# Replacements in an antibody Fv against a phosphotransferase IIB component

The surface covered by this binder lies on phosphotransferase system component IIB from Halobacteria. It comprises mainly the C-terminal helix, rich in acidic residues and alanines, the short tail beyond it, and a neighbouring strand and loop.

Target sequence: MTTKNILVVCGTSVATSTVVKEALKEKLPERGLDIGTIAKAKATEAPGKVSSGNFDLIVTTTQLNQDKFDIPVIHTTAFMTGIGQDEVLDDIAAALED

Starting Fv: VH: QVQLQESGPGLVKPSETLSLTCTVSGFSVSGRFLHWVRQAPGKGLEWLGVIRYEDRTKYNTPFTSRLTISVDTSKNQFSLKLSSVTAADTAVYYCARTKKLAFDHWGQGTLVTVSS VL: EIVLTQSPDFQSVTPKEKVTITCRASQSVPNNLHWYQQKPDQSPKLLIKHISTLESGIPSRFSGSGSGTDFTLTINSLEAEDAATYYCQQHSYGRWTFGQGTKLEIK

Computed backbone of the complex, before any changes:
Amino acid sequence: MTTKNILVVCGTSVATSTVVKEALKEKLPERGLDIGTIAKAKATEAPGKVSSGNFDLIVTTTQLNQDKFDIPVIHTTAFMTGIGQDEVLDDIAAALED
Amino acid sequence: QVQLQESGPGLVKPSETLSLTCTVSGFSVSGRFLHWVRQAPGKGLEWLGVIRYEDRTKYNTPFTSRLTISVDTSKNQFSLKLSSVTAADTAVYYCARTKKLAFDHWGQGTLVTVSS
Amino acid sequence: EIVLTQSPDFQSVTPKEKVTITCRASQSVPNNLHWYQQKPDQSPKLLIKHISTLESGIPSRFSGSGSGTDFTLTINSLEAEDAATYYCQQHSYGRWTFGQGTKLEIK
Repeated sequence: MTTKNILVVCGTSVATSTVVKEALKEKLPERGLDIGTIAKAKATEAPGKVSSGNFDLIVTTTQLNQDKFDIPVIHTTAFMTGIGQDEVLDDIAAALED
Repeated sequence: QVQLQESGPGLVKPSETLSLTCTVSGFSVSGRFLHWVRQAPGKGLEWLGVIRYEDRTKYNTPFTSRLTISVDTSKNQFSLKLSSVTAADTAVYYCARTKKLAFDHWGQGTLVTVSS
Repeated sequence: EIVLTQSPDFQSVTPKEKVTITCRASQSVPNNLHWYQQKPDQSPKLLIKHISTLESGIPSRFSGSGSGTDFTLTINSLEAEDAATYYCQQHSYGRWTFGQGTKLEIK
């Protein structure tokens, strides 16, 4: 199982990206994933961060132009609403497994 | 070498339960996303459901009341039970694995005919 | 639920021609769109993952493109062995769905 790196993309709220990052950091290892870097970015920074880094997945709370990315993109508000978190975590695990 | 192989009865009577097993080699079923997909004769592919770990299943909506997928880590197998079958359930049944959301390995498929 | 609609359902084609097959999603999908080839009496085989990435061992005459709701599989210079049924597939919200298929036959 290789270590997985995740880019969290959020809109204007620093609190939003921190909530998502902390939830992923806590809950993805429980699903058997070896998580390395969880970085944060604004939507405008994401293409540059993906091209210069080794990310395996984008988790976004805001709309992205998905044409610009060659890695999986999962759009969700579940970590903010508290609804459907387990389903989203399972989708993330499906996107990241070796 | 990754391999998946379906096994089970090829003929099932209406109203009975269709039961299939997928035997896996070349990787452990533990922690993987493992699927059943079927194809009625002359028709397209229909996703039935997925399992990861013993307690994490998701079934396609028309099958939620009839379908059970389970995994046996000690035998490196996973299985399908589809209850109350009719002729509409006649199909080739595939077990398959996904990686990064794509189906990268498929079993050979087994035809199950539902007939009196 | 997201429905994938392919066009055409069937196409009779001549070797060495360029062939395009379209897949239209009922809603915008992420880059989780993939293409499969299925020859008669065989299991499906992954051709293209994440819109445009060729699977290892797949000939370079196959390519994929698209975004949003509209996706295309292209076979540049068709070979006789490419006679098969082709499926697009997407994943969203824990569900995997397939298009209805496009059958290619050689004239």

All structures and binding outcomes here are computed, and none comes from measurement. Binder residues carry the prefix H: (heavy chain) or L: (light chain), and target residues have no prefix. Numbering is sequential along each chain and follows no antibody scheme.

## H:L101I

Isoleucine replaces H:L101 in CDR-H3, whose contacts are unknown because the starting Fv cannot be placed reliably on the target. Predicted recognition is poorer than for the start. The variant's placement is also uncertain, so no contact explains the loss.

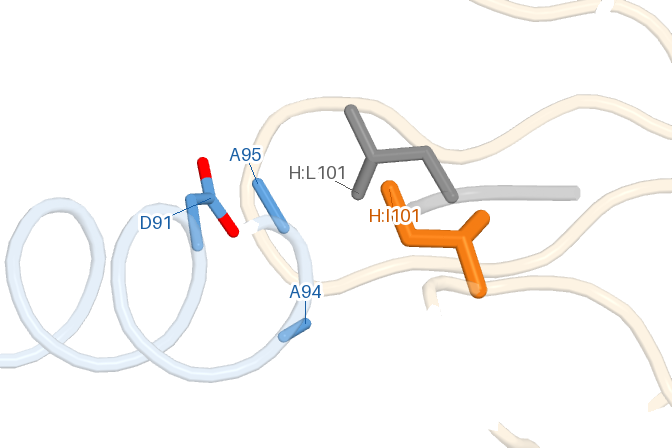
H:L101I is shown with target D91, A94 and A95, with the old side chain gray, the new one orange and target residues blue. Here and below, any dashes link polar atoms that lie close in one sampled model; a bond that most other predictions lack is treated as absent in the text.

## H:R56P

Proline replaces H:R56 in CDR-H2, which has no assigned partner. Relative to the start, modelled binding is worse. No dependable pose emerges, but the lost positive charge or the constrained backbone could be responsible.

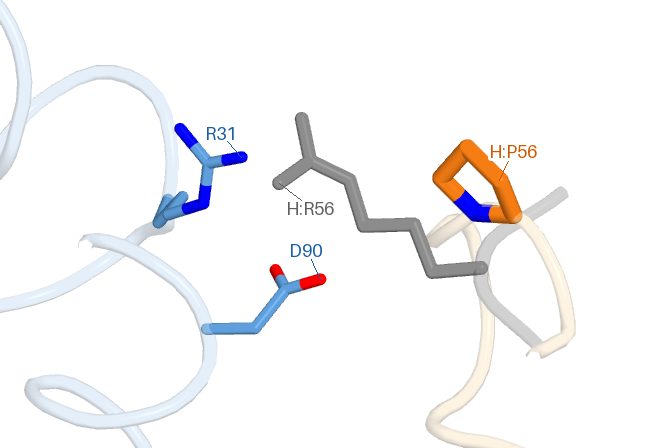
H:R56P is shown with target R31 and D90.

## H:T98R

Arginine replaces H:T98 in CDR-H3, whose contacts are likewise undefined. The variant is predicted to bind worse than the start and is dropped. Its pose is unresolved, though a long side chain may fit poorly at the loop's base.

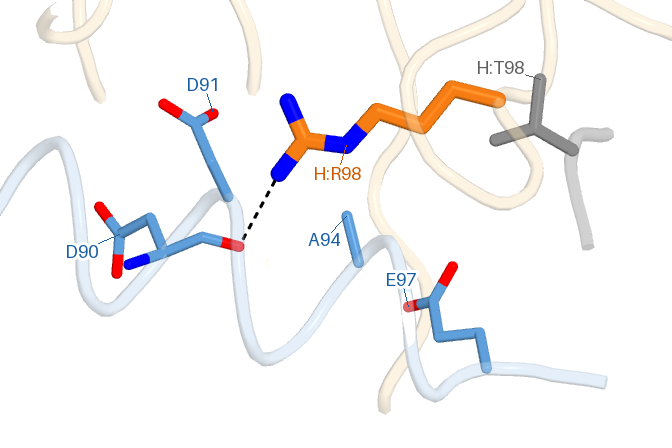
H:T98R is shown with target D90, D91, A94 and E97.

## H:T98Y

The same threonine becomes tyrosine. Computed affinity is lower than that of the start. Contacts again cannot be assigned, but losses with two chemically different large residues suggest limited room.

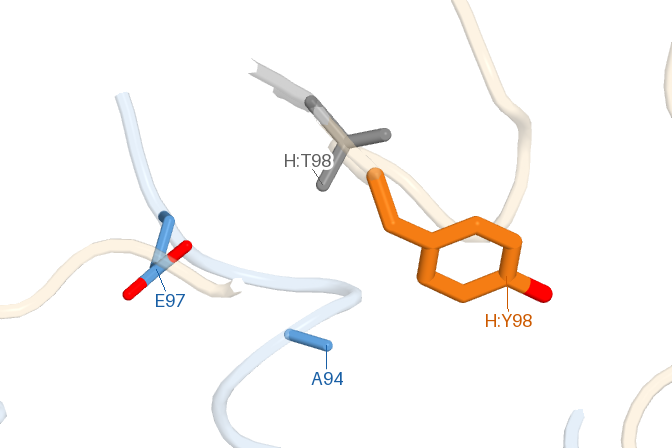
H:T98Y is shown with target A94 and E97.

## H:R52Q

Neutral glutamine replaces H:R52 in CDR-H2, whose partners are unknown. This design is predicted to underperform the start. Without a trustworthy pose, the cause remains open.

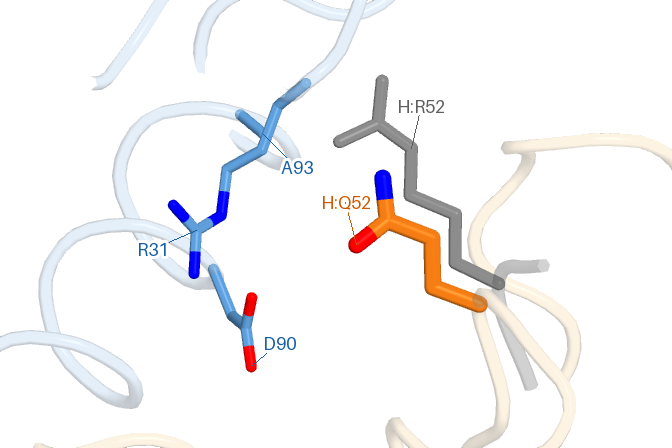
H:R52Q is shown with target R31, D90 and A93.

## L:Y93E

Glutamate replaces L:Y93 in CDR-L3, also without defined contacts. On this prediction, binding is stronger, and the variant becomes the best design so far.

The Fv now takes a defined pose, in which L:E93 only grazes D91. A marginal contact between two acids does not explain the gain, which may instead come from removing the bulky ring.

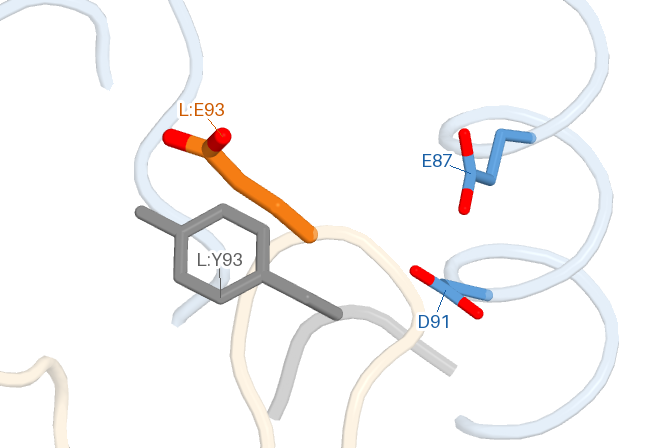
L:Y93E is shown with target E87 and D91.

## H:K100I

With L:Y93E carried forward, isoleucine replaces H:K100 in CDR-H3, which lightly contacts A94, A95 and E97. Predicted recognition is far poorer than for the best design so far. The pose becomes uncertain, suggesting that lysine's charge near the acidic tail matters more than its sparse contacts imply.

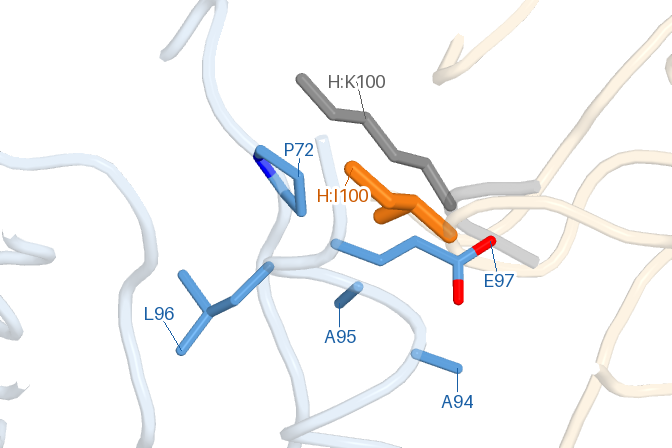
H:K100I is overlaid on the earlier pose, with target P72, A94, A95, L96 and E97.

## H:K58P

Proline replaces H:K58 in CDR-H2, which forms a salt bridge with E87. Against the best design so far, modelled binding is worse. No reliable placement remains, plausibly because proline removes the ion pair and may distort the backbone.

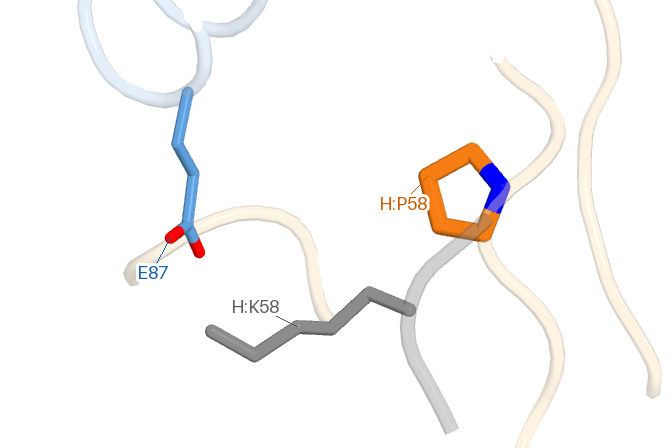
H:K58P is shown with target E87.

## L:G94R

Arginine replaces L:G94 in CDR-L3, whose backbone hydrogen-bonds to D91. The variant is expected to bind worse and is set aside. Its contacts are unresolved. Although arginine complements the helix in charge, it may disfavour the loop shape that presents this backbone.

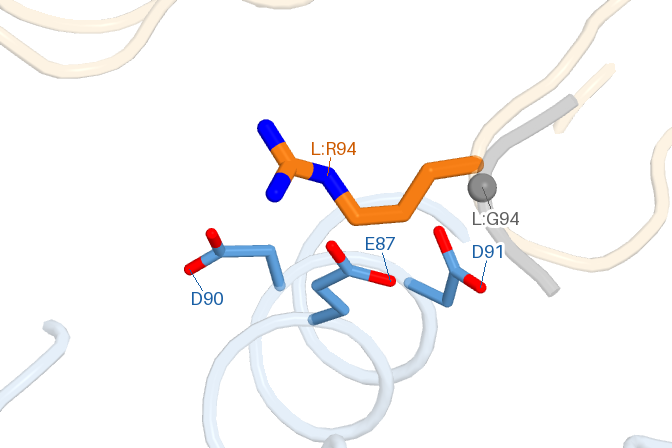
L:G94R is shown with target E87, D90 and D91.

## L:P30G

Glycine replaces L:P30 in CDR-L1, which rests against V73. Predicted affinity is similar to that of the best design so far, and the replacement is not retained. L:G30 makes only a glancing contact with Q66, so the proline ring appears dispensable.

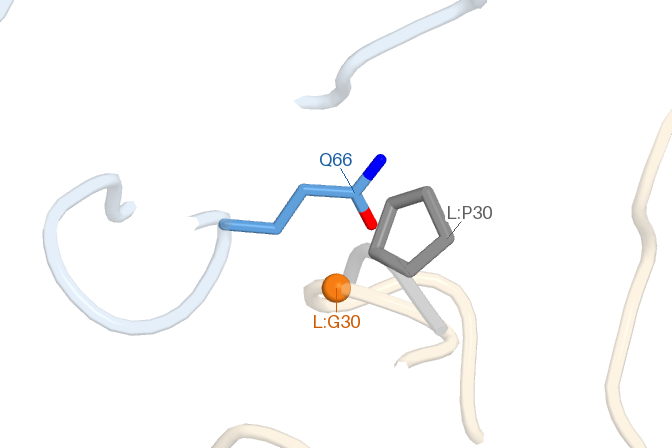
L:P30G is shown with target Q66, with the earlier binder overlaid on the new pose.

## H:F33W

Tryptophan replaces H:F33 in CDR-H1, which lies against D90 and A94. This design is predicted to underperform the best design so far. It has no settled pose, perhaps because the larger ring cannot sit as closely against the helix.

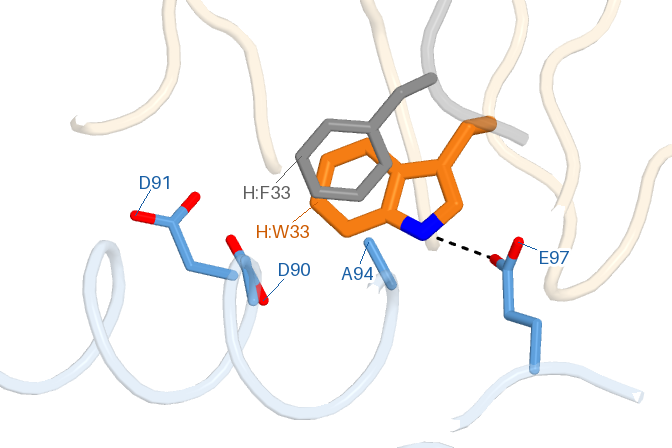
H:F33W is shown with target D90, D91, A94 and E97.

## H:K100L

Leucine replaces H:K100, the lysine that brushes A94, A95 and E97. On this prediction, binding is far weaker. The defined pose disappears, as with isoleucine, pointing to loss of the charged amine more than to a particular branching pattern.

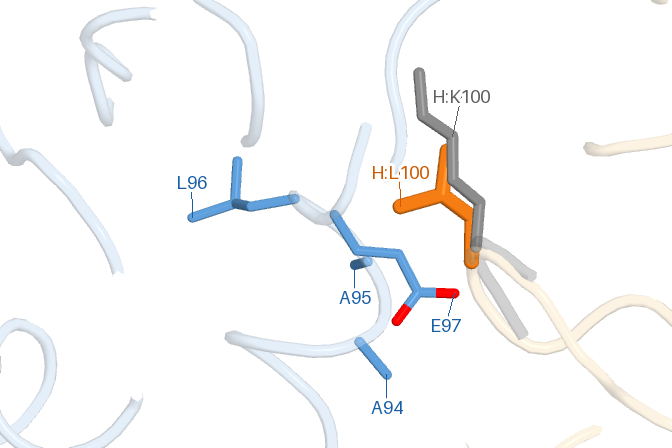
H:K100L is overlaid on the earlier pose, with target A94, A95, L96 and E97.

## L:N31E

Glutamate replaces L:N31 in CDR-L1, which hydrogen-bonds to the backbone of I71 and V73 and packs against P72 and V73. Predicted recognition is far poorer. The variant cannot be placed reliably, probably because glutamate is longer, lacks the amide's hydrogen-bond donor and brings negative charge to an acidic target.

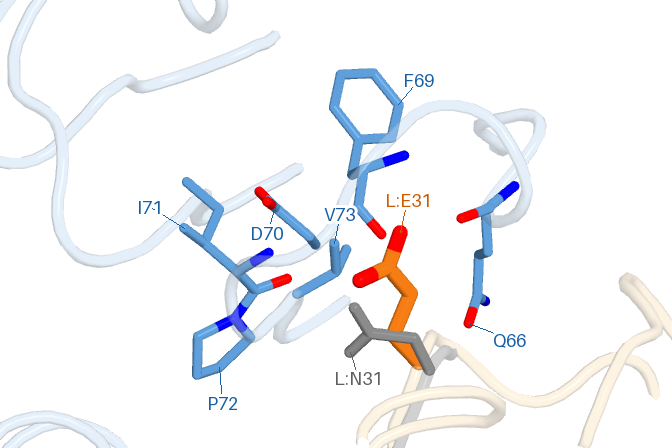
L:N31E is overlaid on the earlier pose, with target Q66 and F69 through V73.

## H:T98Y

Tyrosine replaces H:T98, now in the L:Y93E background, where the threonine just reaches E97. Relative to the best design so far, computed binding is worse. The pose is uncertain, and the repeated loss supports a size limit here.

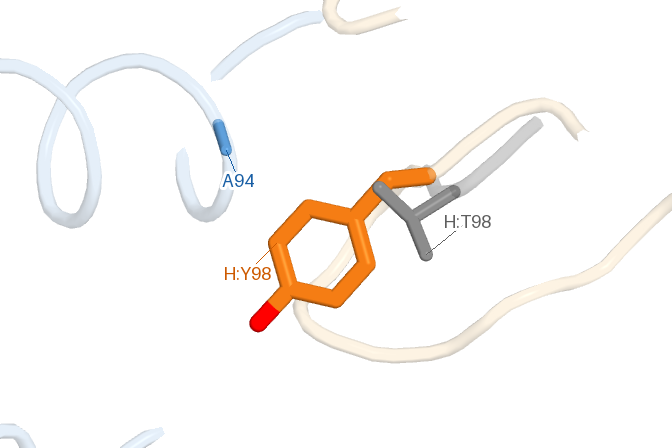
H:T98Y is shown with target A94.

## H:R52F

Phenylalanine replaces H:R52 in CDR-H2, which makes marginal contact with D90. The variant is predicted to bind far better, making L:Y93E/H:R52F the best design so far.

H:F52 packs against D90, while neighbouring H:Y53 gains hydrogen bonds to R31 and D90 and also leans on R31. The ring probably helps seat the loop on the helix. Removing positive charge near R31 seems insufficient alone, since glutamine is unfavourable, albeit in the starting background.

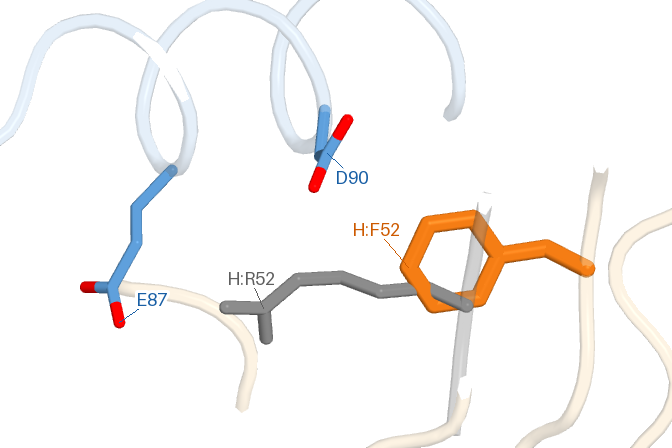
H:R52F is shown with target E87 and D90.

## H:L101F

In L:Y93E/H:R52F, phenylalanine replaces H:L101, which sits against A94 and A95. This design is predicted to fall far short of the best design so far.

The pose shifts, and H:F101 finds no consistent partner. H:R32 loses its packing against E97 and its hydrogen bond to the D98 backbone, and H:F33 leaves A93. The ring is probably too large for the alanine patch. The earlier isoleucine result suggests that shape matters as well.

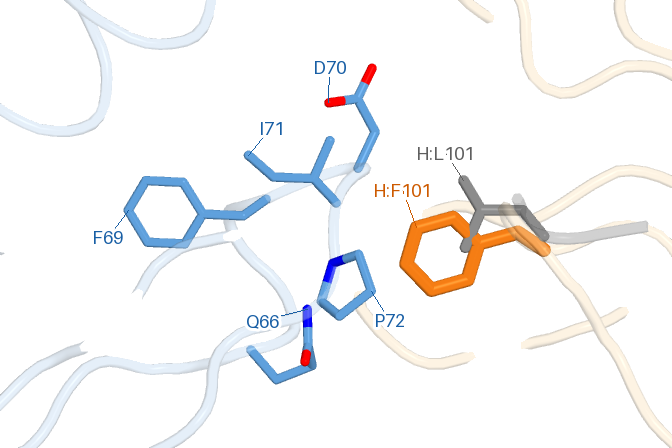
H:L101F is shown with target Q66 and F69 through P72, with the earlier binder overlaid on the new pose.

## H:R56K

Lysine replaces H:R56, which forms a salt bridge with D90 while lying near the like-charged R31. On this prediction, binding is weaker. Lysine keeps both features, so the contacts do not explain the loss, although arginine's broader guanidinium group may engage D90 better.

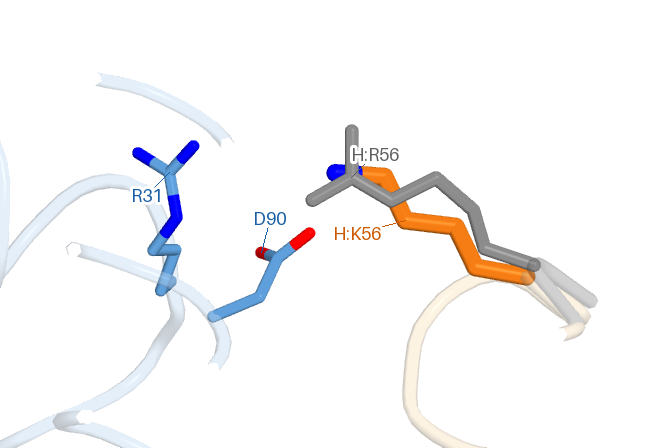
H:R56K is shown with target R31 and D90.

## L:P30N

Asparagine replaces L:P30, the CDR-L1 proline resting on V73. Predicted recognition is far better than for the best design so far, and the replacement is kept.

L:N30 still packs against V73, leaving no obvious new contact to account for the gain. Because glycine makes little difference, release of proline's constraint is unlikely to suffice. The asparagine side chain may help organize the loop.

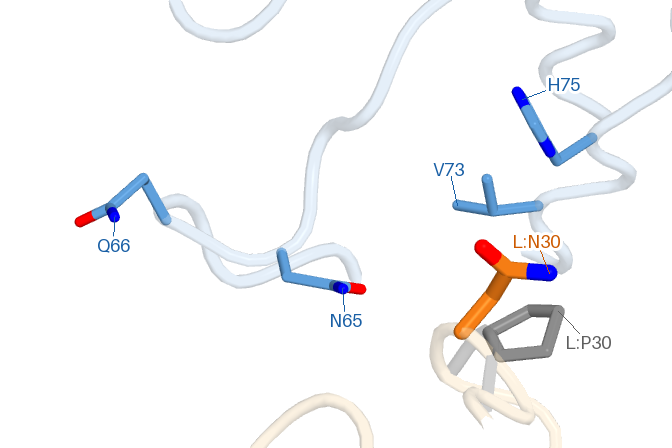
L:P30N is shown with target N65, Q66, V73 and H75.

## L:Y93E/H:R52F/L:P30N

The best design overall carries these three replacements. It has a confidently modelled interface and is predicted to bind far better than the start.

Final Fv: VH: QVQLQESGPGLVKPSETLSLTCTVSGFSVSGRFLHWVRQAPGKGLEWLGVIFYEDRTKYNTPFTSRLTISVDTSKNQFSLKLSSVTAADTAVYYCARTKKLAFDHWGQGTLVTVSS VL: EIVLTQSPDFQSVTPKEKVTITCRASQSVNNNLHWYQQKPDQSPKLLIKHISTLESGIPSRFSGSGSGTDFTLTINSLEAEDAATYYCQQHSEGRWTFGQGTKLEIK

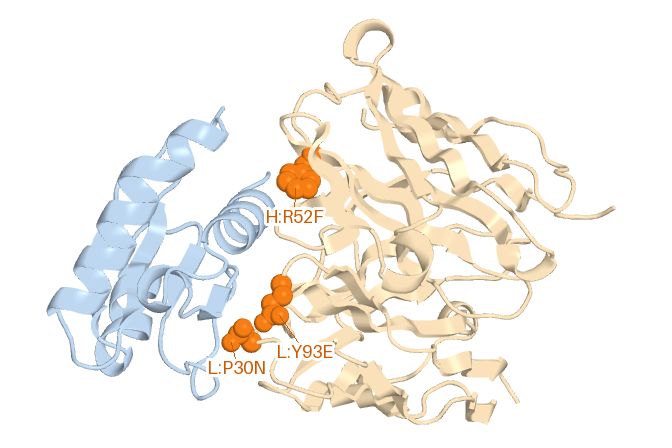
The whole complex is shown with the target pale blue, the binder pale orange and the side chains of L:Y93E/H:R52F/L:P30N as orange spheres.

Along the target's C-terminal helix, the predictions favour closely fitted hydrophobic side chains. H:F33, H:L101 and L:W96 cover the alanines from A93 to A95, H:F52 lies against D90, and H:Y53 hydrogen-bonds to R31 and D90. Basic residues are favoured around this core: H:R56 pairs with D90, H:K58 now with D91, and H:R32 with E97, while H:K99 and H:K100 meet the acidic tail.

Along the strand and loop, the predictions favour short, neutral amides. L:N31 hydrogen-bonds to the backbone of F69, I71 and V73, L:N32 bonds to that of V73, and L:N30 packs alongside. In CDR-L3, glutamate is preferred to tyrosine at L:93, and glycine at L:94 presents its backbone to D91. The roles of positions never varied rest on modelled contacts alone.

The predictions argue against added bulk at H:F33, H:T98 and L:G94, isoleucine or phenylalanine at H:L101, proline at H:R56 or H:K58, glutamine at H:52, and even lysine at H:R56. The largest predicted penalties come from an aliphatic residue in place of H:K100, an acid in place of L:N31 and an aromatic ring in place of H:L101.